# Fitting an antibody to the active-site face of thioredoxin

The target is bacterial thioredoxin, a small redox protein whose active site contains the motif W-C-G-P-C. The binder is an antibody Fv, one heavy-chain and one light-chain variable domain. Everything here, the structures as well as the verdicts on binding, is computed from models of the two proteins together, not measured, so whether any candidate really binds is unknown. Residues are numbered sequentially along each chain as shown, not by an antibody scheme.

Target, thioredoxin: MAAQITDATFEASVLKSAIPVLIDFWAPWCGPCRAMGPVIDELAAEYEGKVLIVKMNVDDNPATPSKYGIRAIPTLILFKNGEVVEQVTGAVSKSSIKDMIAQKALG

Starting binder, heavy chain then light chain: VH: QVQLQQPGAELVKPGASVKLSCKASGYTSTEYEEHWVKQRPGRGLEWIGRIIAETGKAKYNEKFKSKATLTVDKPSSTAYMQLSSLTSEDSAVYYCARAEFDDDGGFRYWGQGTTLTVSS VL: QAVVTQESALTTSPGETVTLTCRSSTGDGADENYANWVQEKPDHLFTGLIGGATIRLPGVPARFSGSLIGDKAALTITGAQTEDEAIYFCALRLIGPVVFGGGTKLTVL

Co-folded model of the target and the binder:
Amino acid sequence: MAAQITDATFEASVLKSAIPVLIDFWAPWCGPCRAMGPVIDELAAEYEGKVLIVKMNVDDNPATPSKYGIRAIPTLILFKNGEVVEQVTGAVSKSSIKDMIAQKALG
Amino acid sequence: QVQLQQPGAELVKPGASVKLSCKASGYTSTEYEEHWVKQRPGRGLEWIGRIIAETGKAKYNEKFKSKATLTVDKPSSTAYMQLSSLTSEDSAVYYCARAEFDDDGGFRYWGQGTTLTVSS
Amino acid sequence: QAVVTQESALTTSPGETVTLTCRSSTGDGADENYANWVQEKPDHLFTGLIGGATIRLPGVPARFSGSLIGDKAALTITGAQTEDEAIYFCALRLIGPVVFGGGTKLTVL
Repeated sequence: MAAQITDATFEASVLKSAIPVLIDFWAPWCGPCRAMGPVIDELAAEYEGKVLIVKMNVDDNPATPSKYGIRAIPTLILFKNGEVVEQVTGAVSKSSIKDMIAQKALG
Repeated sequence: QVQLQQPGAELVKPGASVKLSCKASGYTSTEYEEHWVKQRPGRGLEWIGRIIAETGKAKYNEKFKSKATLTVDKPSSTAYMQLSSLTSEDSAVYYCARAEFDDDGGFRYWGQGTTLTVSS
Repeated sequence: QAVVTQESALTTSPGETVTLTCRSSTGDGADENYANWVQEKPDHLFTGLIGGATIRLPGVPARFSGSLIGDKAALTITGAQTEDEAIYFCALRLIGPVVFGGGTKLTVL
């Protein structure tokens, strides 16, 4: 299961991470977000140790979504060395996410 | 079928507080939000805030953060909104509306509203 | 804070198809992705119609549909009936607040 992170843990977990980080911004009222959740969990297990894959509930954590201009969910943001290297709005397939990780985080 | 029951009217004095109730009957899970909405003649609908039944976590319209406090009592299936420091601007009809997570945020169920009159 | 704009009034006839629109002041279509539609009939009778811009809520007649058209959310009534005479509110579910439009008064003559 992908870990949940908060506004309070964002800097340590994401910005100061030694490995790339993929964040799934979601909310319980968002049907597409709930459908994508299991895909994110699978990827978190597949990339253990290579890419940190985590979730942030935007209803409980308003500061980080605001800082990154997130206006719609689901949104995925990929960080490398504390910098945004890709941002995708809307639900996407597992294969699309893997391609993004390969191209932008591990490549 | 879920029905949201609200008292029809409340009469209160300026400066007082009031606690408005919204009792669900029929069936409920906790996978929903209870929203509160203010309606004044000619001013449309104003969203006050919502509370997630499972967690009790509330979110407010900035305009109402110092005015409204939302709570939920899960055993009684009753949501509450307390309005404080009442003025004539608070005279309105107040609705509760339920959005279940499976309805993608749709406001499926509405109470009939409580008419709040703040006497001057 | 976004301002949500709807037609103030529309007139249709029984059997006609009518489309009501809803737009955020931001103008790029992003805010409309989680539009909700609500019907108010006389005596404060509110009923939810659409969630998530396109999802018809259980029990809502099939003639009601929600869609996204350009930078707007739309509610279409296919084959309007006299009982559809009502005020229709759009509510945009933003990250942060929910913002209601001013409502569209639909007259069915």

## The site

The modelled binder covers the active-site loop, P28, W29 and C30, and the start of the helix that follows, G31, P32 and R34. Around it lie an acidic stretch, D59 and D60, with V58 beside it; a loop running from I70 through R71, A72 and I73 to P74; and T89 and G90. The surface therefore offers a large aromatic ring at W29, negative charge at D59 and D60, positive charge at R71 and R34, and greasy patches at V58 and I70.

The heavy chain takes the acidic side. Its R50 and K59 form salt bridges with D59, and K57 forms one with D60. Its F101 lies against P28 and W29, while D104 hydrogen-bonds to the backbone of G31. Heavy-chain E33 touches W29 but sits near D59, which has the same charge.

The light chain takes the other side. Its D28 and D31 form salt bridges with R71, T26 and A30 also contact R71, and Y34 and R93 lie against W29. Y34 also hydrogen-bonds to the backbone of I73, and I95 sits on V58 and I70.

Each candidate below is compared with the current lead, which at first is the starting binder.

## Heavy-chain G105V

What happens when a glycine in the third heavy-chain loop gains a small greasy side chain? Predicted affinity decreases, and the lead stays as it is. G105 makes only slight contact with W29 of the target, whereas V105 rests firmly against it. In the same model, neighbouring heavy-chain D104 loses its hydrogen bond to the backbone of G31. Perhaps the added bulk disturbs the loop, costing more than the new contact returns.

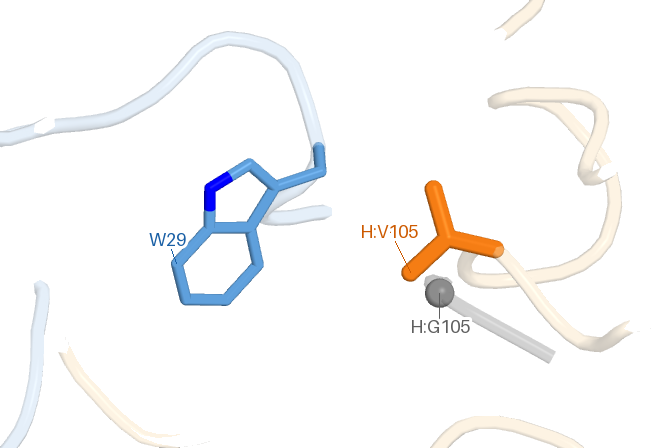
Heavy-chain G105V beside W29 of the target (blue), with the old side chain in gray and the new one in orange. Each close-up shows one of several predicted models, with close polar atoms joined by dashes; the text counts only contacts that most of the models share.

## Light-chain I95F

Would a larger, aromatic side chain fill the greasy patch better? Predicted binding is essentially unchanged, so the lead is kept. I95 sits on V58 and I70; F95 keeps V58 but trades I70 for P62 and P65. Elsewhere, heavy-chain K59 swaps its salt bridge with D59 for a hydrogen bond to that residue's backbone, and light-chain N33 gains a hydrogen bond to the backbone of R71. The likeliest reading is that one greasy contact replaces another, with no net profit.

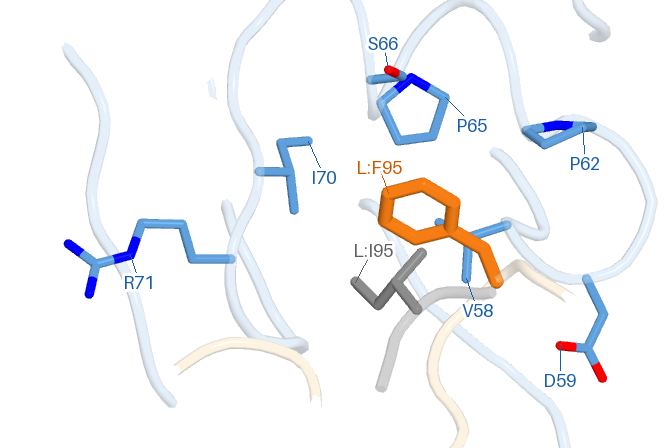
Light-chain I95F, drawn with V58, D59, P62, P65, S66, I70 and R71 of the target.

## Heavy-chain E33D

Does it help to shorten an acid that sits near another acid? It is predicted to be harmless and no more, and the lead does not change. E33 lies against W29 with its charge close to D59. The shorter D33 has little contact with W29, and the close approach to D59 is no longer seen. Lost contact and eased repulsion may roughly cancel.

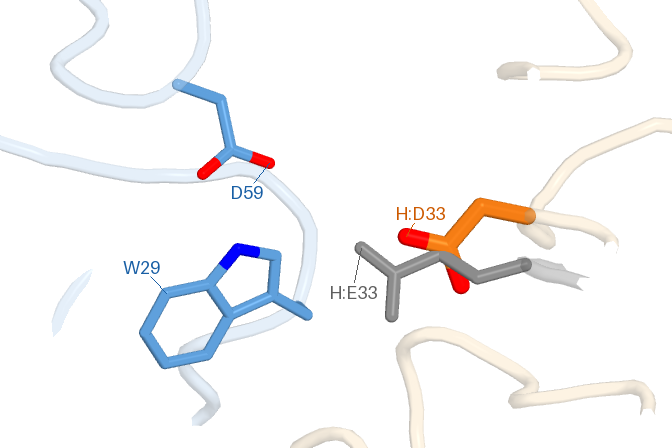
Heavy-chain E33D, drawn with W29 and D59 of the target.

## Light-chain Y34W

Can a bigger aromatic ring at the centre of the interface do more than tyrosine? By the model, this candidate is about as likely to bind as the current lead, which remains in place. Y34 touches W29 and hydrogen-bonds to the backbone of I73. W34 gives up that hydrogen bond but spreads over W29, C30 and I73. Wider contact appears to pay for the lost polar one, without a surplus.

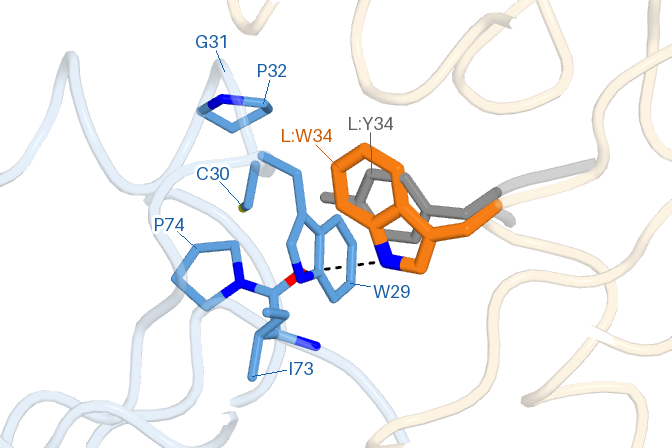
Light-chain Y34W, drawn with W29, C30, G31, P32, I73 and P74 of the target.

## Heavy-chain D102Y / light-chain A30S

What if an acid near R34 becomes tyrosine while a light-chain alanine becomes serine? The modelled interaction gets weaker, and the pair is not carried forward. Heavy-chain D102 is only lightly in touch with R34, and Y102 has no steady contact at all. Light-chain A30 rests on R71, while S30 only grazes R71 and T89. The salt bridge from light-chain D28 to R71 also disappears. Less negative charge facing the target's arginines is a plausible cause, but the two substitutions cannot be told apart here.

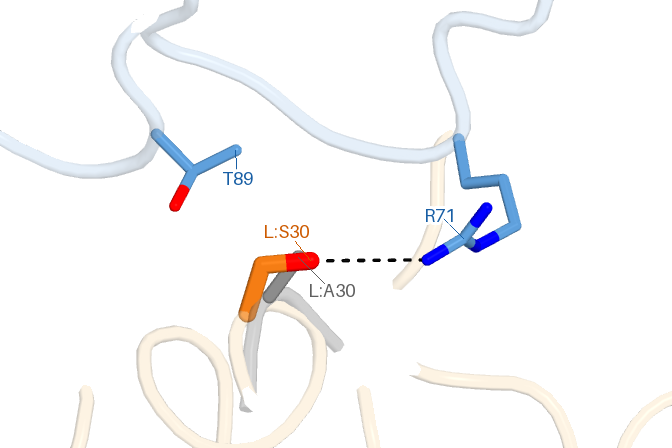
Light-chain A30S near R71 and T89 of the target, with the old binder laid onto the new pose.

## Heavy-chain R50H / F101L

How much depends on a full positive charge at 50 and an aromatic ring at 101? With both replaced, predicted binding is reduced, and the lead stands. R50 has a salt bridge with D59; H50 merely brushes it. F101 covers P28 and W29, whereas L101 keeps only P28, although its backbone now hydrogen-bonds to R34. A weaker charge pairing and the loss of the ring against W29 both fit the result, and their shares are unknown.

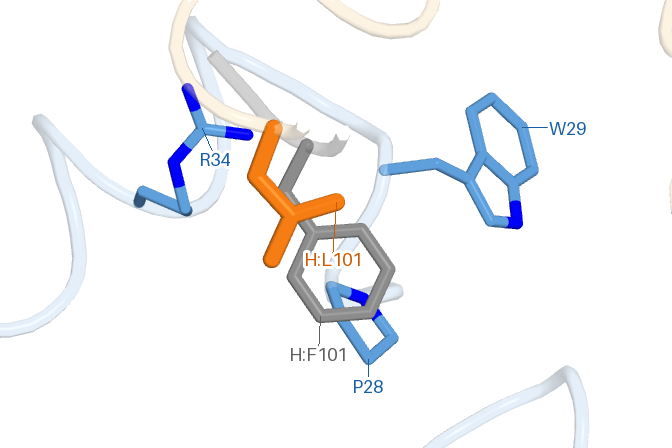
Heavy-chain F101L, drawn with P28, W29 and R34 of the target.

## Light-chain Y34I / I95D

Can the light chain tolerate a greasy residue at 34 together with an acid at 95? This pair is predicted to be very harmful, and the lead is unchanged. Y34 normally holds W29 and the backbone of I73, and I95 covers V58 and I70. For the new candidate the model settles on no trustworthy arrangement, so contacts for I34 and D95 cannot be read. A charged side chain suits a greasy patch poorly, but this test alone does not say which substitution does the damage.

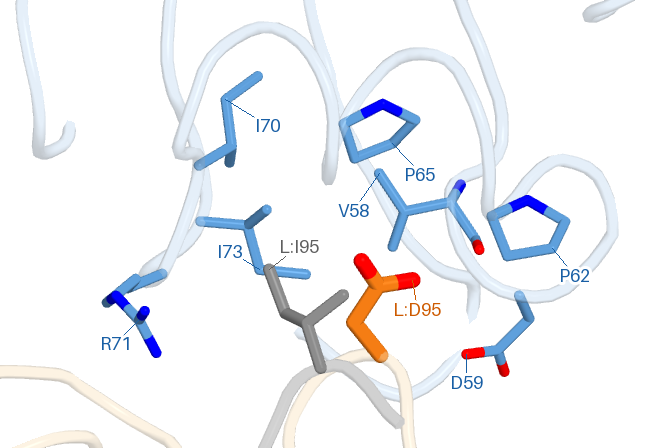
Light-chain I95D, drawn with V58, D59, P62, P65, I70, R71 and I73 of the target.

## Light-chain Y34F

Is the tyrosine's hydroxyl essential? Removing it leaves predicted affinity about level, so the lead keeps Y34. The hydrogen bond to the backbone of I73 goes, as it must without the hydroxyl. In exchange, F34 touches C30 and I73 as well as W29, and heavy-chain D104 gains a salt bridge with R34. As with tryptophan here, extra contact seems to offset the lost hydrogen bond.

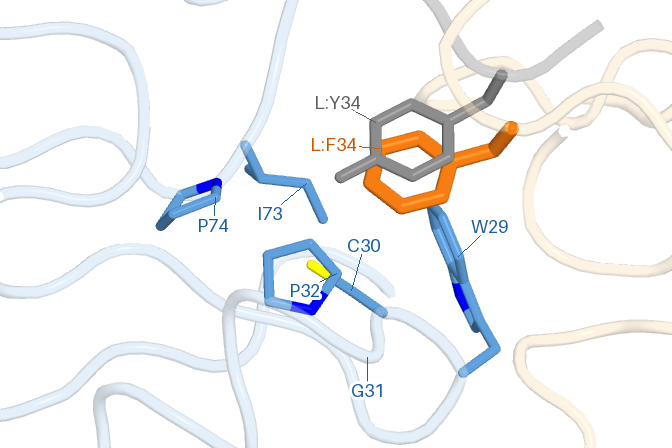
Light-chain Y34F, drawn with W29, C30, G31, P32, I73 and P74 of the target.

## Light-chain I95D

What does the acid at 95 do by itself, with Y34 left alone? Predicted binding drops severely, and the lead stays. I95 has its greasy contacts with V58 and I70; with D95 there is again no arrangement the model can stand behind. This single substitution is therefore enough to cause a large loss, though the earlier pair still leaves the effect of Y34I unknown. The natural inference is that burying a negative charge against V58 and I70 is costly.

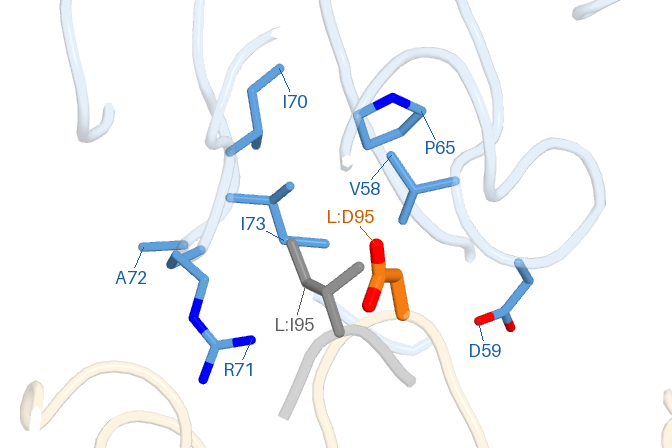
Light-chain I95D on its own, drawn with V58, D59, P65, I70, R71, A72 and I73 of the target.

## Light-chain Y34N

Could a small polar side chain replace the aromatic ring at 34? It is predicted to be helpful, and N34 enters the current lead. N34 keeps both of the tyrosine's contacts, the one with W29 and the hydrogen bond to the backbone of I73. Around it, light-chain A30 now touches T89, and the backbone of I95 hydrogen-bonds to the backbone of R71. Heavy-chain D104 rests on G31 instead of hydrogen-bonding to its backbone. A compact side chain that still makes the polar contact may let its surroundings settle closer.

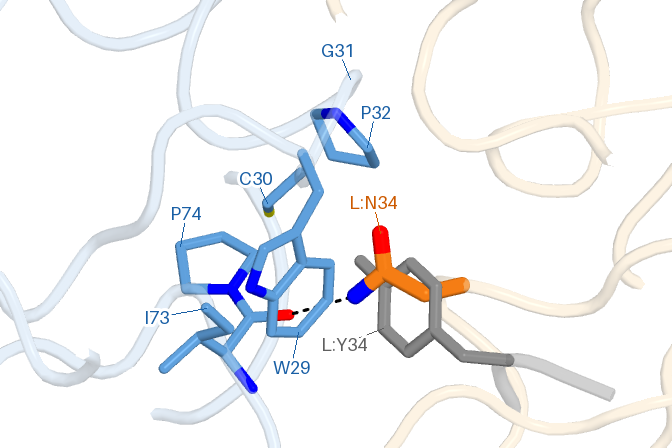
Light-chain Y34N, drawn with W29, C30, G31, P32, I73 and P74 of the target.

## Heavy-chain R108Q / light-chain E32M

Do two residues that never steadily touch the target matter? Together they make the candidate more likely to bind, by the model, and both join the lead. Neither R108 nor E32 has a steady target contact, and neither do Q108 and M32. The one recorded gain is distant: heavy-chain K59 hydrogen-bonds to the backbone of D59. The contacts do not explain the improvement, and credit cannot be divided between the two.

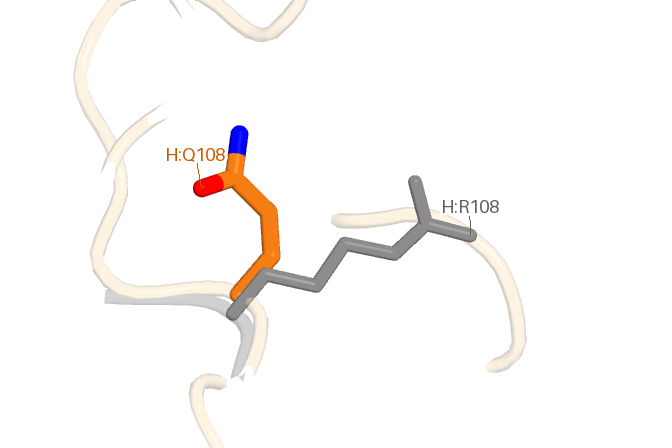
Heavy-chain R108Q, with no target residue close enough to be drawn.

## Heavy-chain F101M / D103Y

Will a flexible greasy side chain serve as well as a ring at 101, with tyrosine placed at 103? Predicted affinity falls, and the pair is dropped. M101 still touches P28 and W29, just as F101 does, and position 103 has no steady contact before or after. Heavy-chain K59 loses its hydrogen bond to the backbone of D59. Methionine has no aromatic face to offer W29, which may contribute, but D103Y could share the blame.

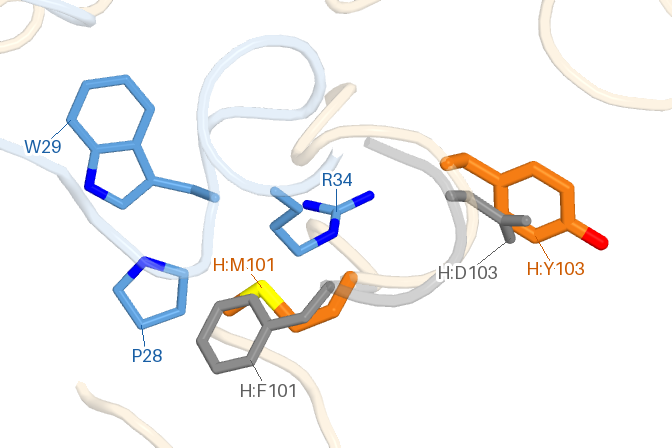
Heavy-chain F101M and D103Y, drawn with P28, W29 and R34 of the target.

## Light-chain I95L

Isoleucine and leucine are the same size, so are they interchangeable at 95? Not according to the prediction: the modelled interaction gets weaker, and I95 is retained. In the current lead I95 touches V58, I70, R71 and I73, and its backbone hydrogen-bonds to that of R71. L95 keeps all of this and adds A72. The losses lie elsewhere, in K59's hydrogen bond to the backbone of D59 and light-chain T26's contact with R71. The different branching of leucine may fit less well, though the contacts at 95 do not show it.

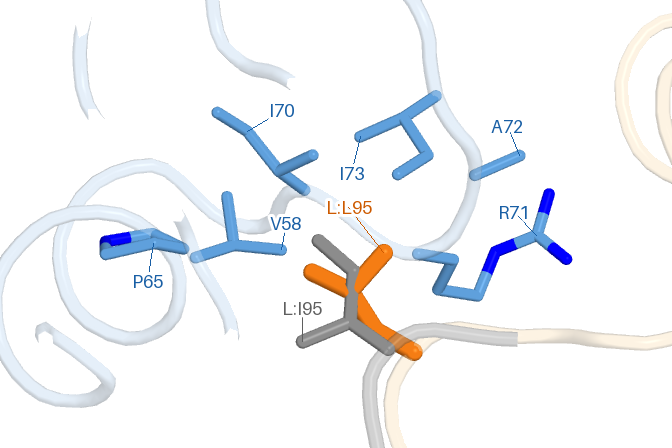
Light-chain I95L, drawn with V58, P65, I70, R71, A72 and I73 of the target.

## Heavy-chain F101Y

What if the ring at 101 stays but gains a hydroxyl? Predicted binding is improved, and Y101 becomes part of the lead. Like F101, it lies against P28 and W29, while heavy-chain K59 loses its hydrogen bond to the backbone of D59. The listed contacts therefore give no reason for the gain. Tyrosine's added polarity may suit the edge of the interface, but that is only a guess.

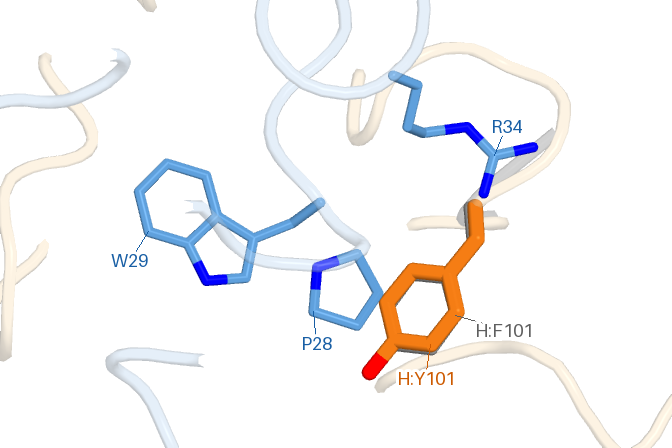
Heavy-chain F101Y, drawn with P28, W29 and R34 of the target.

## Light-chain D31W / I95W

Can two large tryptophans gain more from contact than they lose in charge? The pair is predicted to be strongly harmful, and the lead is unchanged. D31 has a salt bridge with R71, which W31 only skims. W95 touches more of the target than I95, adding P65 and A72 and a hydrogen bond to the backbone of I70. Yet the whole binder shifts, and light-chain N34 loses C30 and its hydrogen bond to the backbone of I73. Lost charge pairing and excess bulk are both reasonable suspects, and neither is isolated.

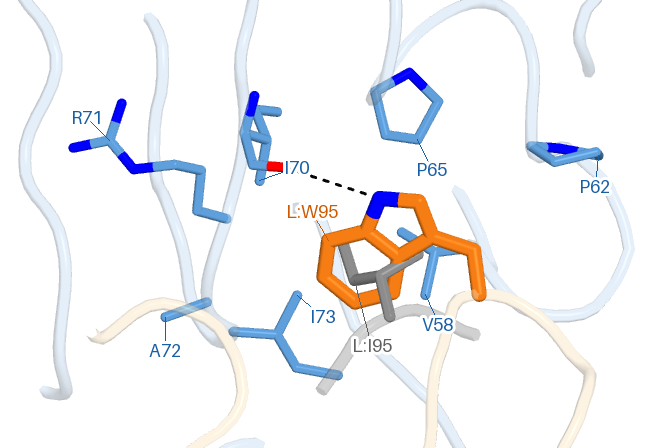
Light-chain I95W, drawn with V58, P62, P65, I70, R71, A72 and I73 of the target.

## Heavy-chain I52T

Does a slightly polar residue at 52 improve the approach to D59? The model sees no real difference, and I52 stays. I52 has only a faint contact with D59, and T52 has no steady one, though heavy-chain K59 regains its hydrogen bond to the backbone of D59. A position with so little contact probably has little to lose.

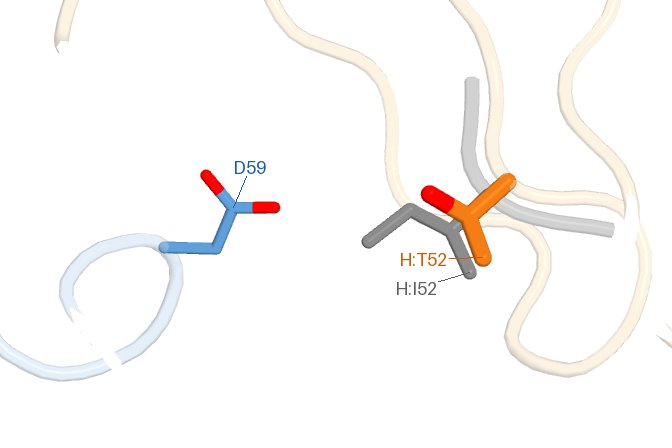
Heavy-chain I52T, drawn with D59 of the target.

## Light-chain N33Y / N34V

Can the paired asparagines give way to a large ring and a small greasy residue? Predicted affinity decreases greatly, and both asparagines remain. N33 lightly contacts P32, A72, I73, P74 and G90; Y33 only brushes T89. N34 touches W29 and C30 and hydrogen-bonds to the backbone of I73, while V34 keeps W29 alone. The backbone hydrogen bond between I95 and R71 is lost too. Valine's side chain cannot hydrogen-bond, which fits the loss at 34, but the effect of N33Y is not separable.

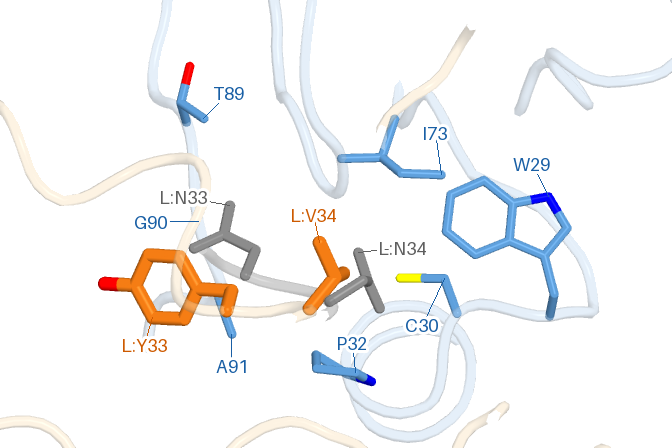
Light-chain N33Y and N34V, drawn with W29, C30, P32, I73, T89, G90 and A91 of the target.

## The best candidate

The overall best is the last lead, carrying heavy-chain F101Y and R108Q with light-chain E32M and Y34N. Its predicted binding is far better than that of the starting binder, and its modelled interface is a confident one.

Best binder, heavy chain then light chain: VH: QVQLQQPGAELVKPGASVKLSCKASGYTSTEYEEHWVKQRPGRGLEWIGRIIAETGKAKYNEKFKSKATLTVDKPSSTAYMQLSSLTSEDSAVYYCARAEYDDDGGFQYWGQGTTLTVSS VL: QAVVTQESALTTSPGETVTLTCRSSTGDGADMNNANWVQEKPDHLFTGLIGGATIRLPGVPARFSGSLIGDKAALTITGAQTEDEAIYFCALRLIGPVVFGGGTKLTVL

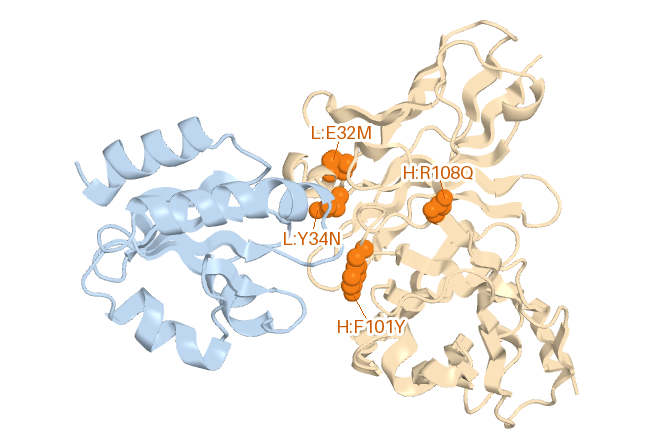
The whole final complex, target in pale blue and binder in pale orange, with the side chains that differ from the start shown as orange spheres.

## What this target wants from a binder

The predictions favor an aromatic side chain at heavy-chain 101, against P28 and W29. Tyrosine is preferred to phenylalanine; leucine and methionine do worse, though each was tried with a second substitution.

At light-chain 34, they favor a small polar side chain that reaches W29 and hydrogen-bonds to the backbone of I73. Asparagine does this best. Tyrosine, phenylalanine and tryptophan are level with one another, while isoleucine and valine appear only in pairs that fail badly.

Light-chain 95 wants a greasy side chain of the right shape for V58 and I70. Isoleucine is the safest choice: phenylalanine matched it in the starting binder, leucine is worse in a later lead, and aspartate is very harmful. Tryptophan fails too, but only alongside D31W.

Charge should complement the target. In the best model, heavy-chain R50 pairs with D59, heavy-chain D102 with R34, and light-chain D28 and D31 with R71. Candidates that replace R50, D102 or D31 all do worse, but always with a partner substitution, so these positions are better kept than called proven.

What to avoid is a charge placed on the greasy patch, and bulk added for the sake of contact, as G105V warns. A longer contact list does not guarantee stronger predicted binding. Nor is a residue away from the interface always irrelevant: R108Q and E32M help as a pair, for reasons the contacts do not reveal.